An antibody Fv against a SpoIIAA-like protein

A tyrosine at the end of a helix is the landmark of this site on the SpoIIAA-like protein from Pontibacter akesuensis. The site takes in one face of that helix, nearby loops and the N-terminal strand.

Target: MIIYHNSIITLDYNPATDILSVALPDMQAHSISEVEHCLDIIAEHIVSYDVKKLLLDSSKAVVEVGDEAYRSLILQFSRQLMKTRLQKVARIATPVASQEHRANLVAEEVHQLNPAVAYENFTGRAAALDWLLL

Starting Fv: VH: QVQLVESGGGLVKPGGSLRLSCAASGFTFSSVWMSWVRQAPGKGLEWVGRILVKDLDYTTDYAAPVKGRFTFSRDDSKNTLYLQMSSLKTEDTALYYCTTEHETIPDTLQGMDYWGQGTLVTVSS VL: DIQMTQSPSSLSASVGDRVTITCRASQSVKKMLNWYQQKPGKAPKFLIYAAKRLAGGVPSRFRGSGSGTDFTLTISSLQPEDFATYYCQQAFTIPPTFGQGTKVEIK

Predicted complex (target, then binder):
Amino acid sequence: MIIYHNSIITLDYNPATDILSVALPDMQAHSISEVEHCLDIIAEHIVSYDVKKLLLDSSKAVVEVGDEAYRSLILQFSRQLMKTRLQKVARIATPVASQEHRANLVAEEVHQLNPAVAYENFTGRAAALDWLLL
Amino acid sequence: QVQLVESGGGLVKPGGSLRLSCAASGFTFSSVWMSWVRQAPGKGLEWVGRILVKDLDYTTDYAAPVKGRFTFSRDDSKNTLYLQMSSLKTEDTALYYCTTEHETIPDTLQGMDYWGQGTLVTVSS
Amino acid sequence: DIQMTQSPSSLSASVGDRVTITCRASQSVKKMLNWYQQKPGKAPKFLIYAAKRLAGGVPSRFRGSGSGTDFTLTISSLQPEDFATYYCQQAFTIPPTFGQGTKVEIK
């Protein structure tokens, strides 16, 4: 069911599976503060619904910021998620190789920060959903 | 200031039809999820359904007792929510409220924050 | 559907009393529990969301608490304007469902 919507993101929550699904659009037209605000909204709903499983669809999410700004943004989001009872995060990758290289480096750092949360990267939604249900 | 004014209620025989309207003002109507809630005389509150916004294709969800008999629509150019009722039953007798779900960033509000005063529908032979 | 059960169905209280109303869900609704206040002949007023957050303009004497299946609305010092019927409502699933109501009357 759709539980939140604005001009940038839509949150879809399935209470039967405890999966929150978020599709991130192309974010090239958005400032880093707008992206940060969207991540805050996601974290807040994970708290309110006590979400255990997150599907983050990044397949269209191009963020035009420097590597350090990107890293800072993702690490801040990861610290917010440490305050939740989230157990698994499945991310659907972008087709952009340079962005995926940057994302993989930060993902290793995120895992060191919170090893209790299982994190996996996928090329498709079906595989991501199957993994979240294991 | 937010204002919701329902109209179109009245007396109808079982099997009949009515169309309710909800005129909205004081907010950006096209950005707000809308619901109908009913209250039978001397009874509690019952959710009837909701209609989302244009970006979500005006998706509707209905309570089981009304599904297939009630249809929600909205006209964002007129700031108006509609409820088309058909195949009315005596158990549909209620005061019908239109309500909003207020969405503000970063607010995670999931509730019916503004209500009209209701329009009475009486289904009686 | 998730059934919501309020208790008591009615109570009598005096101005200045502490009033406690409970709401129980048939299954976990996490923190997605709202409260509404309805005065006779008036529309419901949004009071509390997410179990404990006050809606805009709601006095601090109102307090919500709980999670999962058991929730409480407390009015710390009852005022003349607080005599009303109170409804809980789960917002965790579709359809959202209401409790039967608790009527707070003047003693």

Numbering is sequential along each chain, and residues marked heavy or light belong to the antibody. All structures and effects here come from computer prediction, not measurement.

At the start, the light chain surrounds that tyrosine, target Tyr49. Heavy CDR-H1 and CDR-H2 cover the strand from target Ile2 to His5, and CDR-H3 rests on the helix. Each candidate is made from, and compared with, the best design so far, called the template.

1. Heavy Asp55 to Gly with heavy Ile105 to Lys is expected to reduce affinity. Asp55 in CDR-H2 lies against target His5, which glycine only grazes. Ile105 in CDR-H3 sits on target His37 and Ile41, whereas lysine finds no lasting partner. Both replacements give up packing, so either could be responsible.

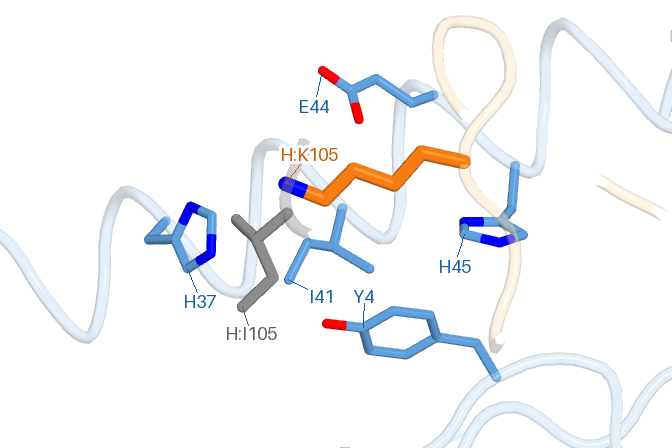
Heavy Ile105 to Lys near target His37 and Ile41, with the old binder laid onto the new pose; old side chains are gray, new ones orange and target residues blue. Here and below, any dashes link polar atoms that lie close in one sampled model; the description keeps to bonds found in a majority of the models.

2. With heavy Leu56 to Phe and light Lys30 to Val, Arg53 to Gly and Phe92 to Lys, the modelled interaction gets much weaker. The Fv cannot be placed reliably. In the template, light Lys30 hydrogen-bonds to the backbone of target Tyr49 and Asp50, and light Phe92 lies against target Tyr13, Pro15 and Tyr49. Valine cannot make those bonds and lysine lacks the ring, which are plausible costs.

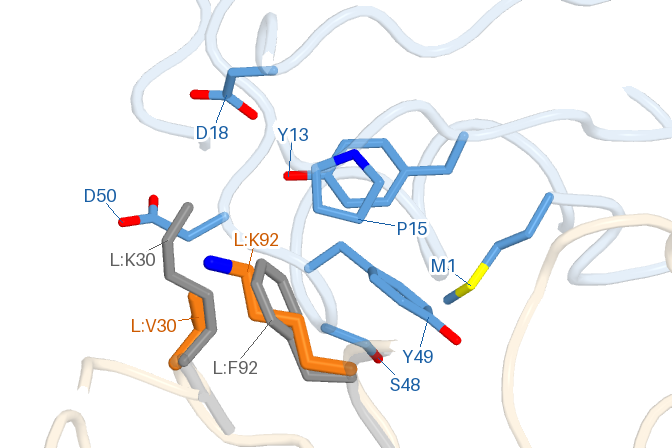
Light Lys30 to Val and Phe92 to Lys near target Tyr13, Pro15, Tyr49 and Asp50, with the variant laid onto the earlier pose.

3. Heavy Trp33 to Ile plus light Ala51 to Val is predicted to destabilize the complex severely, leaving its arrangement uncertain. Trp33 in CDR-H1 spans target Ile2, Ile3 and Tyr4, while Ala51 has no regular contact. The broad indole is the likelier loss, since isoleucine can cover much less of a strand.

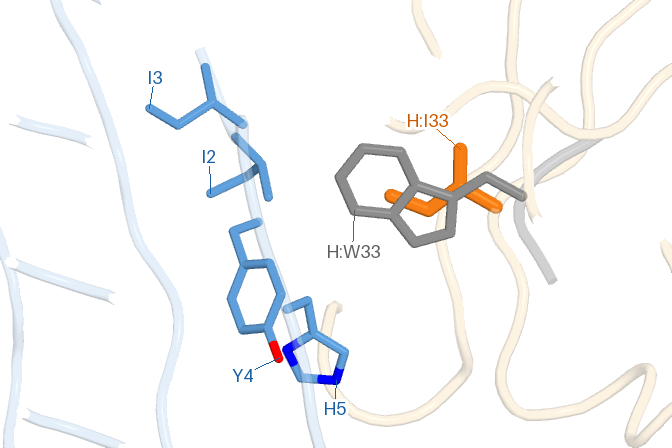
Heavy Trp33 to Ile beside target Ile2, Ile3, Tyr4 and His5.

4. Changing heavy Trp33 to Pro and light Phe92 to Tyr is expected to reduce affinity sharply. No trustworthy binding mode emerges. Proline removes the indole and constrains the backbone, while tyrosine adds a hydroxyl to the ring beside target Pro15. The milder replacement cannot be judged in such company.

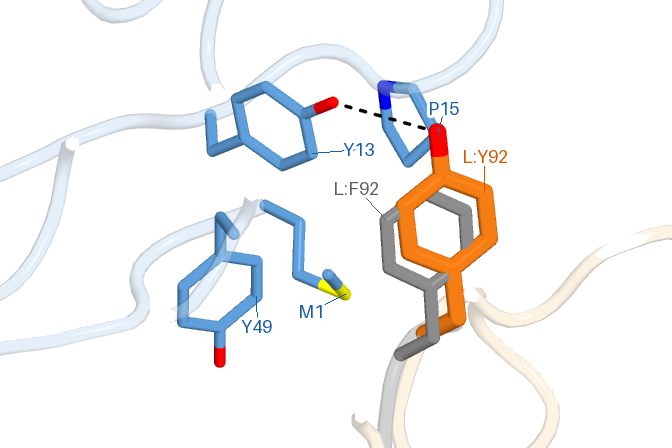
Light Phe92 to Tyr among target Met1, Tyr13, Pro15 and Tyr49.

5. Heavy Gln110 to Asn together with light Lys31 to Arg is expected to enhance affinity. Gln110 in CDR-H3 only brushes target Tyr49, but the shorter amide hydrogen-bonds to it. In CDR-L1, a glancing contact with target Ser48 becomes a hydrogen bond between backbones, so arginine may help by positioning the loop. Although heavy Trp33 loses target Tyr4, this candidate becomes the template.

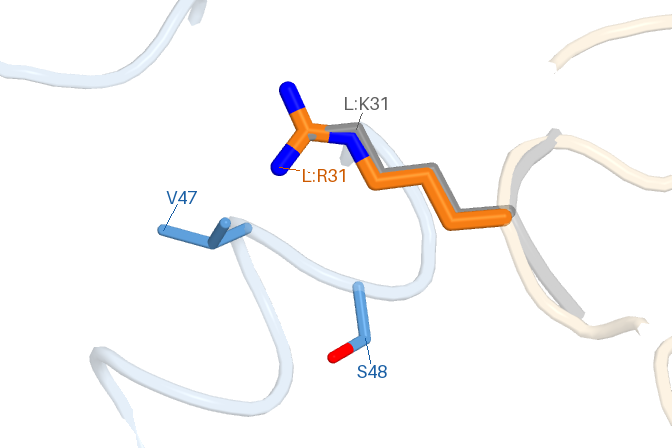
Light Lys31 to Arg next to target Val47 and Ser48.

6. The modelled interaction gets far weaker with heavy Leu56 to Lys and light Arg53 to His. The Fv's position is now unresolved. Leu56 covers target Ile2 and His5, where a charge may be a poor substitute for a nonpolar tip. Histidine also gives up most of the positive charge that Arg53 holds near target Glu44.

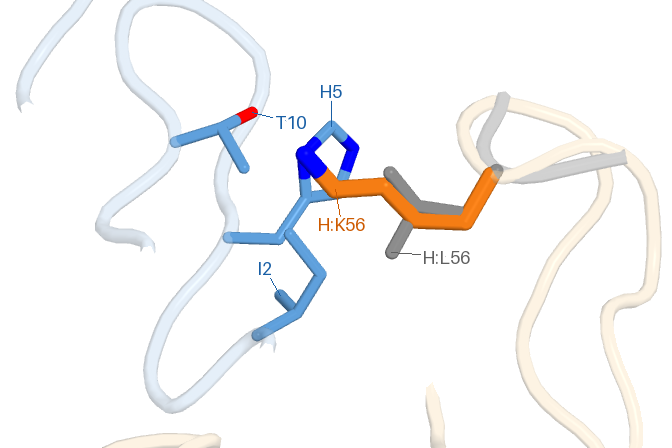
Heavy Leu56 to Lys by target Ile2, His5 and Thr10, with the variant laid onto the earlier pose.

7. Heavy Leu109 to Met, combined with light Arg31 to Phe, Met32 to Tyr and Ile94 to Val, is predicted to destabilize the complex greatly. There is no dependable structure to inspect. Two rings enter CDR-L1 where it meets target Ser48 and Tyr49, possibly crowding the helix end, and valine offers target Met1 less surface.

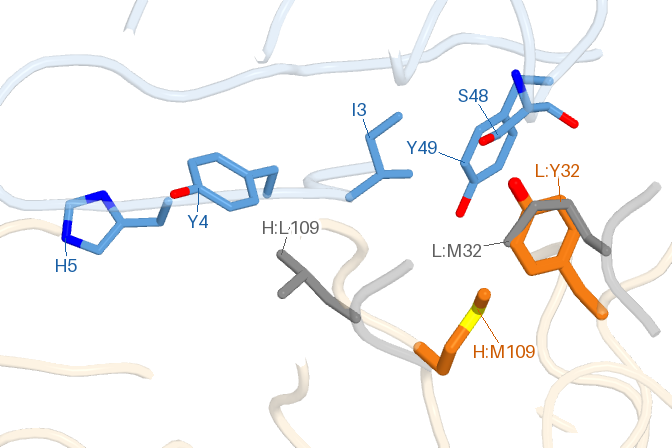
Light Met32 to Tyr and heavy Leu109 to Met, with target Ile3, Tyr4, Ser48 and Tyr49.

8. Replacing heavy Arg50 with Phe and heavy Leu109 with Ile is expected to reduce affinity substantially. Arg50 in CDR-H2 only skims target Ile2, and phenylalanine loses even that. Neither residue at heavy 109 engages the target consistently. These contacts do not explain so large an effect.

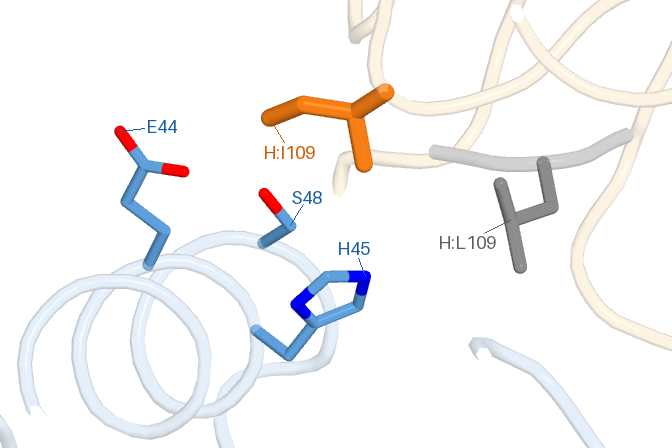
Heavy Leu109 to Ile near target Glu44, His45 and Ser48, with the old binder laid onto the new pose.

9. Heavy Pro106 to Ile and light Phe92 to Ser make the modelled interaction much weaker. Serine loses the packing against target Tyr13 and Pro15 and only grazes Met1 and Tyr49, while Ile106 gains faint contacts with target Asp40 and Glu44. Light Lys30 now hydrogen-bonds to target Tyr13, and heavy Trp33 regains Tyr4. Neither seems to offset the missing ring, although losing proline may also loosen CDR-H3.

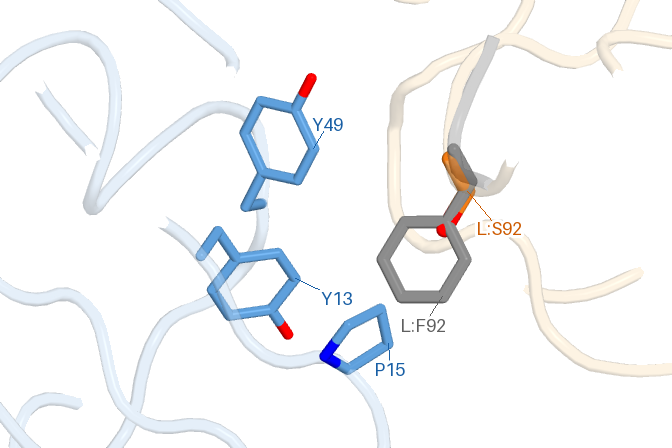
Light Phe92 to Ser facing target Tyr13, Pro15 and Tyr49.

10. For heavy Leu109 to Glu with light Ile94 to Ala, the prediction is a strongly destabilized complex. Alanine still reaches target Met1, and glutamate finds no partner. Heavy Arg50 gains contacts with target Met1 and the Ile2 backbone, but light Arg31 loses its bond to Ser48. The Fv may have shifted toward the strand at the expense of the helix end.

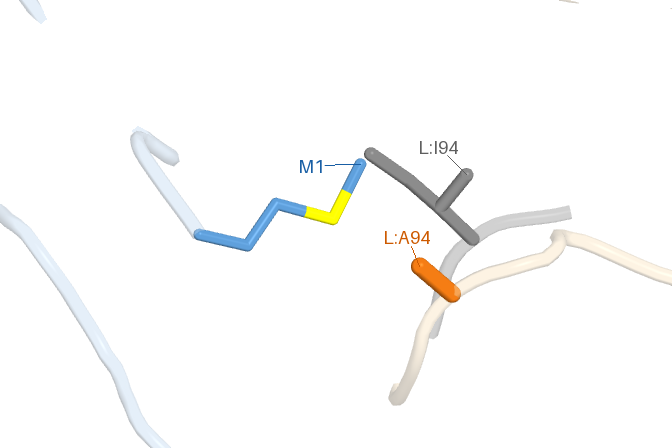
Light Ile94 to Ala beside target Met1.

11. Light Met32 to Phe and light Ala91 to Ile are expected to reduce affinity markedly. Phenylalanine keeps the contacts with target Ser48 and Tyr49, but Ile91 loses alanine's slight touch on Tyr49. The heavy chain gains some packing, yet the bond from light Arg31 to target Ser48 disappears again. The added bulk may push CDR-L1 out of position.

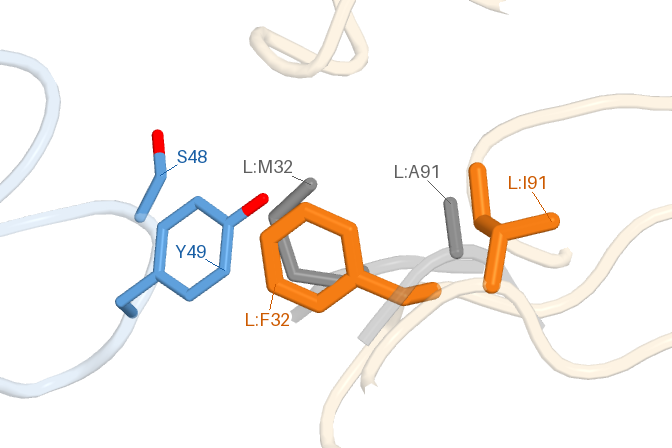
Light Met32 to Phe and Ala91 to Ile near target Ser48 and Tyr49.

12. With light Met32 to Ala and light Arg53 to Ser, the modelled interaction gets far weaker. The model settles on no credible complex. Alanine probably leaves a gap against target Ser48 and Tyr49, and serine removes the positive charge near target Glu44.

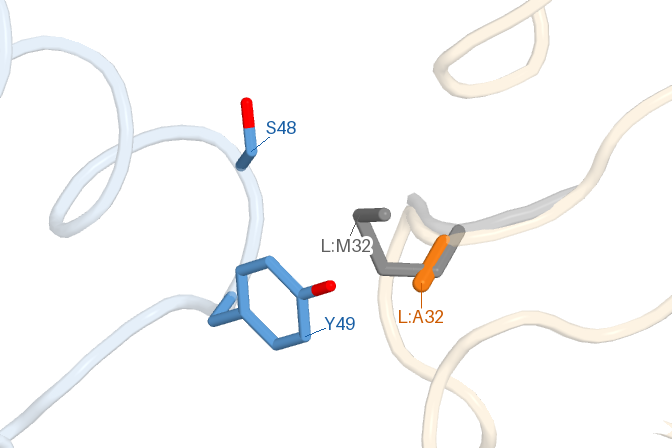
Light Met32 to Ala opposite target Ser48 and Tyr49.

13. Heavy Trp33 to Thr, Leu56 to Phe, Thr108 to Ser and Asn110 to Met are together predicted to destabilize the complex greatly. Thr33 hydrogen-bonds to target His5 instead of covering Ile2 and Ile3, and Met110 loses the bond to target Tyr49. Phe56 extends its packing to target Thr10, while position 108 stays out of contact. Gains along CDR-H2 apparently cannot make up for the losses, and every candidate lacking the tryptophan has fared badly.

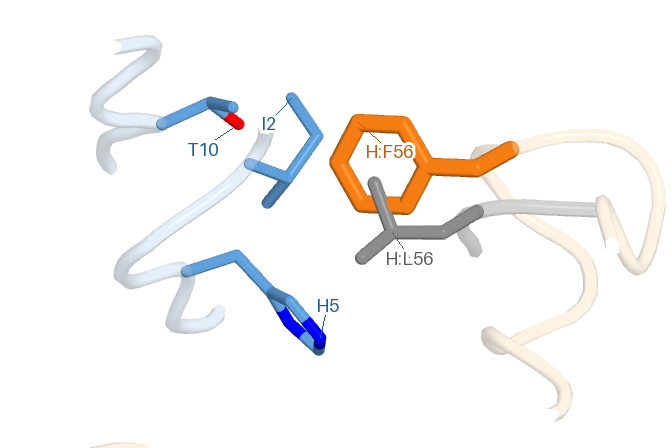
Heavy Leu56 to Phe against target Ile2, His5 and Thr10.

14. Heavy Leu109 to Phe with light Met32 to Ile is predicted to stabilize the complex. Isoleucine keeps the packing on target Ser48 and Tyr49, perhaps more snugly than flexible methionine. Phe109 has no persistent target contact, though heavy Trp33 recovers target Tyr4. The contacts say little about which replacement helps, and both enter the template.

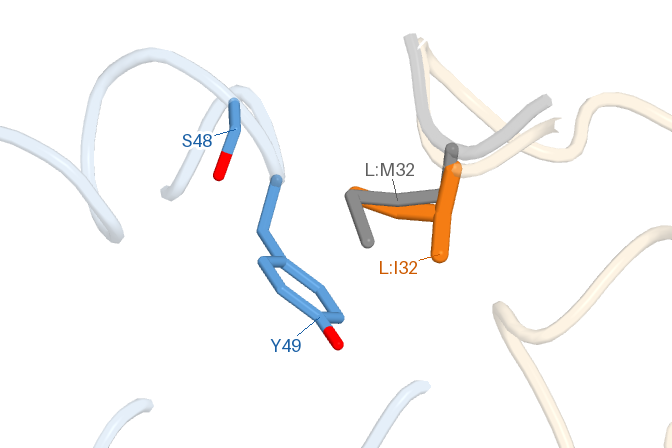
Light Met32 to Ile against target Ser48 and Tyr49.

15. The modelled interaction gets weaker with heavy Leu52 to Val and heavy Leu56 to Thr. Valine loses a marginal contact with target Ile2, while threonine still meets Ile2 and His5. Heavy Asp55 and Thr59 gain packing on the strand, but light Arg31 lets go of target Ser48. The shorter side chains may draw CDR-H2 inward and tilt the Fv.

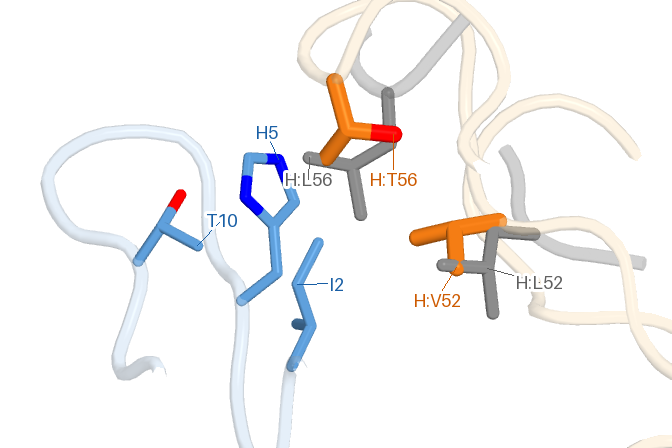
Heavy Leu56 to Thr and Leu52 to Val near target Ile2, His5 and Thr10.

16. Heavy Asp55 to Glu, Thr104 to Pro and Asn110 to Leu, along with light Ile94 to Phe, are expected to enhance affinity. Asn110 has no stable contact in the current template, whereas leucine nestles against target Ile3. Phe94 keeps target Met1, Glu55 still only brushes His5, and Pro104 makes no contact. Heavy Phe109 now lies on target Glu44 and His45, and heavy Leu52 on Ile2. Fuller nonpolar packing is a plausible cause, and all four replacements are carried forward.

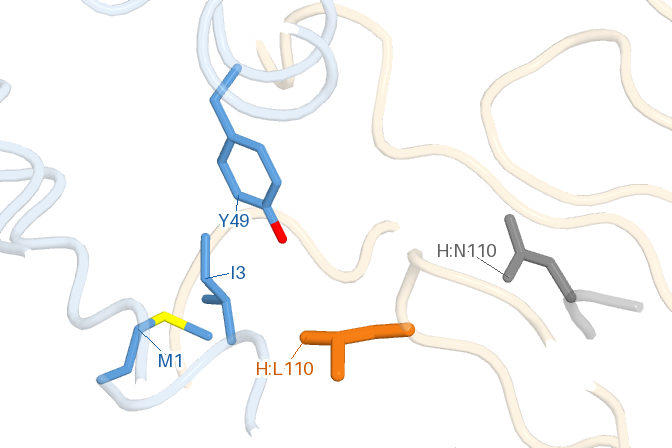
Heavy Asn110 to Leu with target Met1, Ile3 and Tyr49, the old binder laid onto the new pose.

17. With heavy Thr108 to Ser and light Pro96 to Phe, the modelled interaction gets stronger. Serine keeps threonine's contact with target Tyr4 but drops its backbone hydrogen bond to His45. Phe96 in CDR-L3 reaches target Met1, which proline does not. Elsewhere, heavy Pro104 meets target Asn6, the heavy Ile105 backbone bonds to Tyr4, and light Arg53 forms a salt bridge with Glu44. The added ring and a resettled CDR-H3 may both contribute, and both replacements stay.

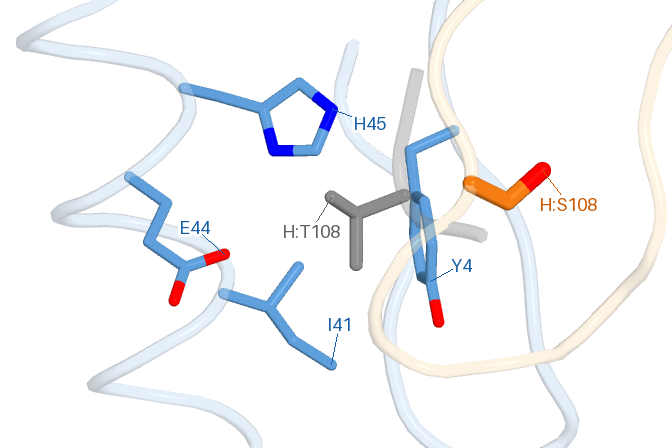
Heavy Thr108 to Ser among target Tyr4, Ile41, Glu44 and His45.

Candidate 17 is the best design overall, with a confidently modelled interface and a predicted affinity well above that of the start. It carries heavy Glu55, Pro104, Ser108, Phe109 and Leu110, and light Arg31, Ile32, Phe94 and Phe96.

Final Fv: VH: QVQLVESGGGLVKPGGSLRLSCAASGFTFSSVWMSWVRQAPGKGLEWVGRILVKELDYTTDYAAPVKGRFTFSRDDSKNTLYLQMSSLKTEDTALYYCTTEHEPIPDSFLGMDYWGQGTLVTVSS VL: DIQMTQSPSSLSASVGDRVTITCRASQSVKRILNWYQQKPGKAPKFLIYAAKRLAGGVPSRFRGSGSGTDFTLTISSLQPEDFATYYCQQAFTFPFTFGQGTKVEIK

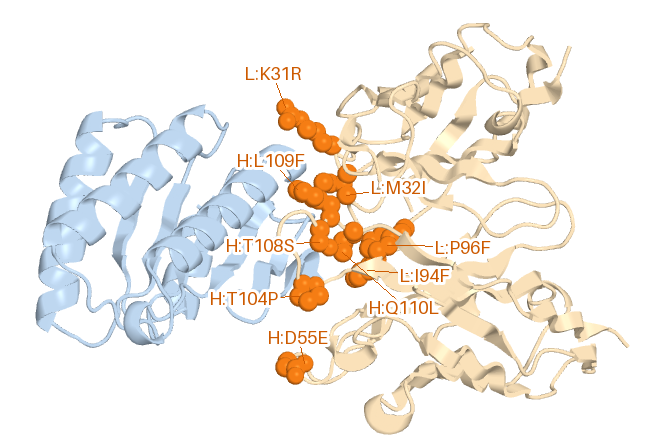
The final complex, with the target pale blue, the binder pale orange and side chains that differ from the start as orange spheres.

Since replacements always come in groups, individual preferences are inferences. On the target's N-terminal strand, the predictions favor broad nonpolar cover: tryptophan at heavy 33, leucines at heavy 52, 56 and 110 against Ile2 and Ile3, and phenylalanines at light 94 and 96 around Met1. Heavy Arg50 and His102 add hydrogen bonds to the strand's backbone.

Around target Tyr49, they favor phenylalanine at light 92, a medium-sized aliphatic residue at light 32, and light Lys30 and Arg31 bonding to the target backbone. Along the helix, heavy Pro106 and Phe109 supply packing, and light Arg53 answers the charge of target Glu44.

The predictions argue against shrinking heavy Trp33 or light Phe92, putting lysine at heavy 56 or 105, crowding light 32 and 91, and disturbing the backbone bond between light Arg31 and target Ser48.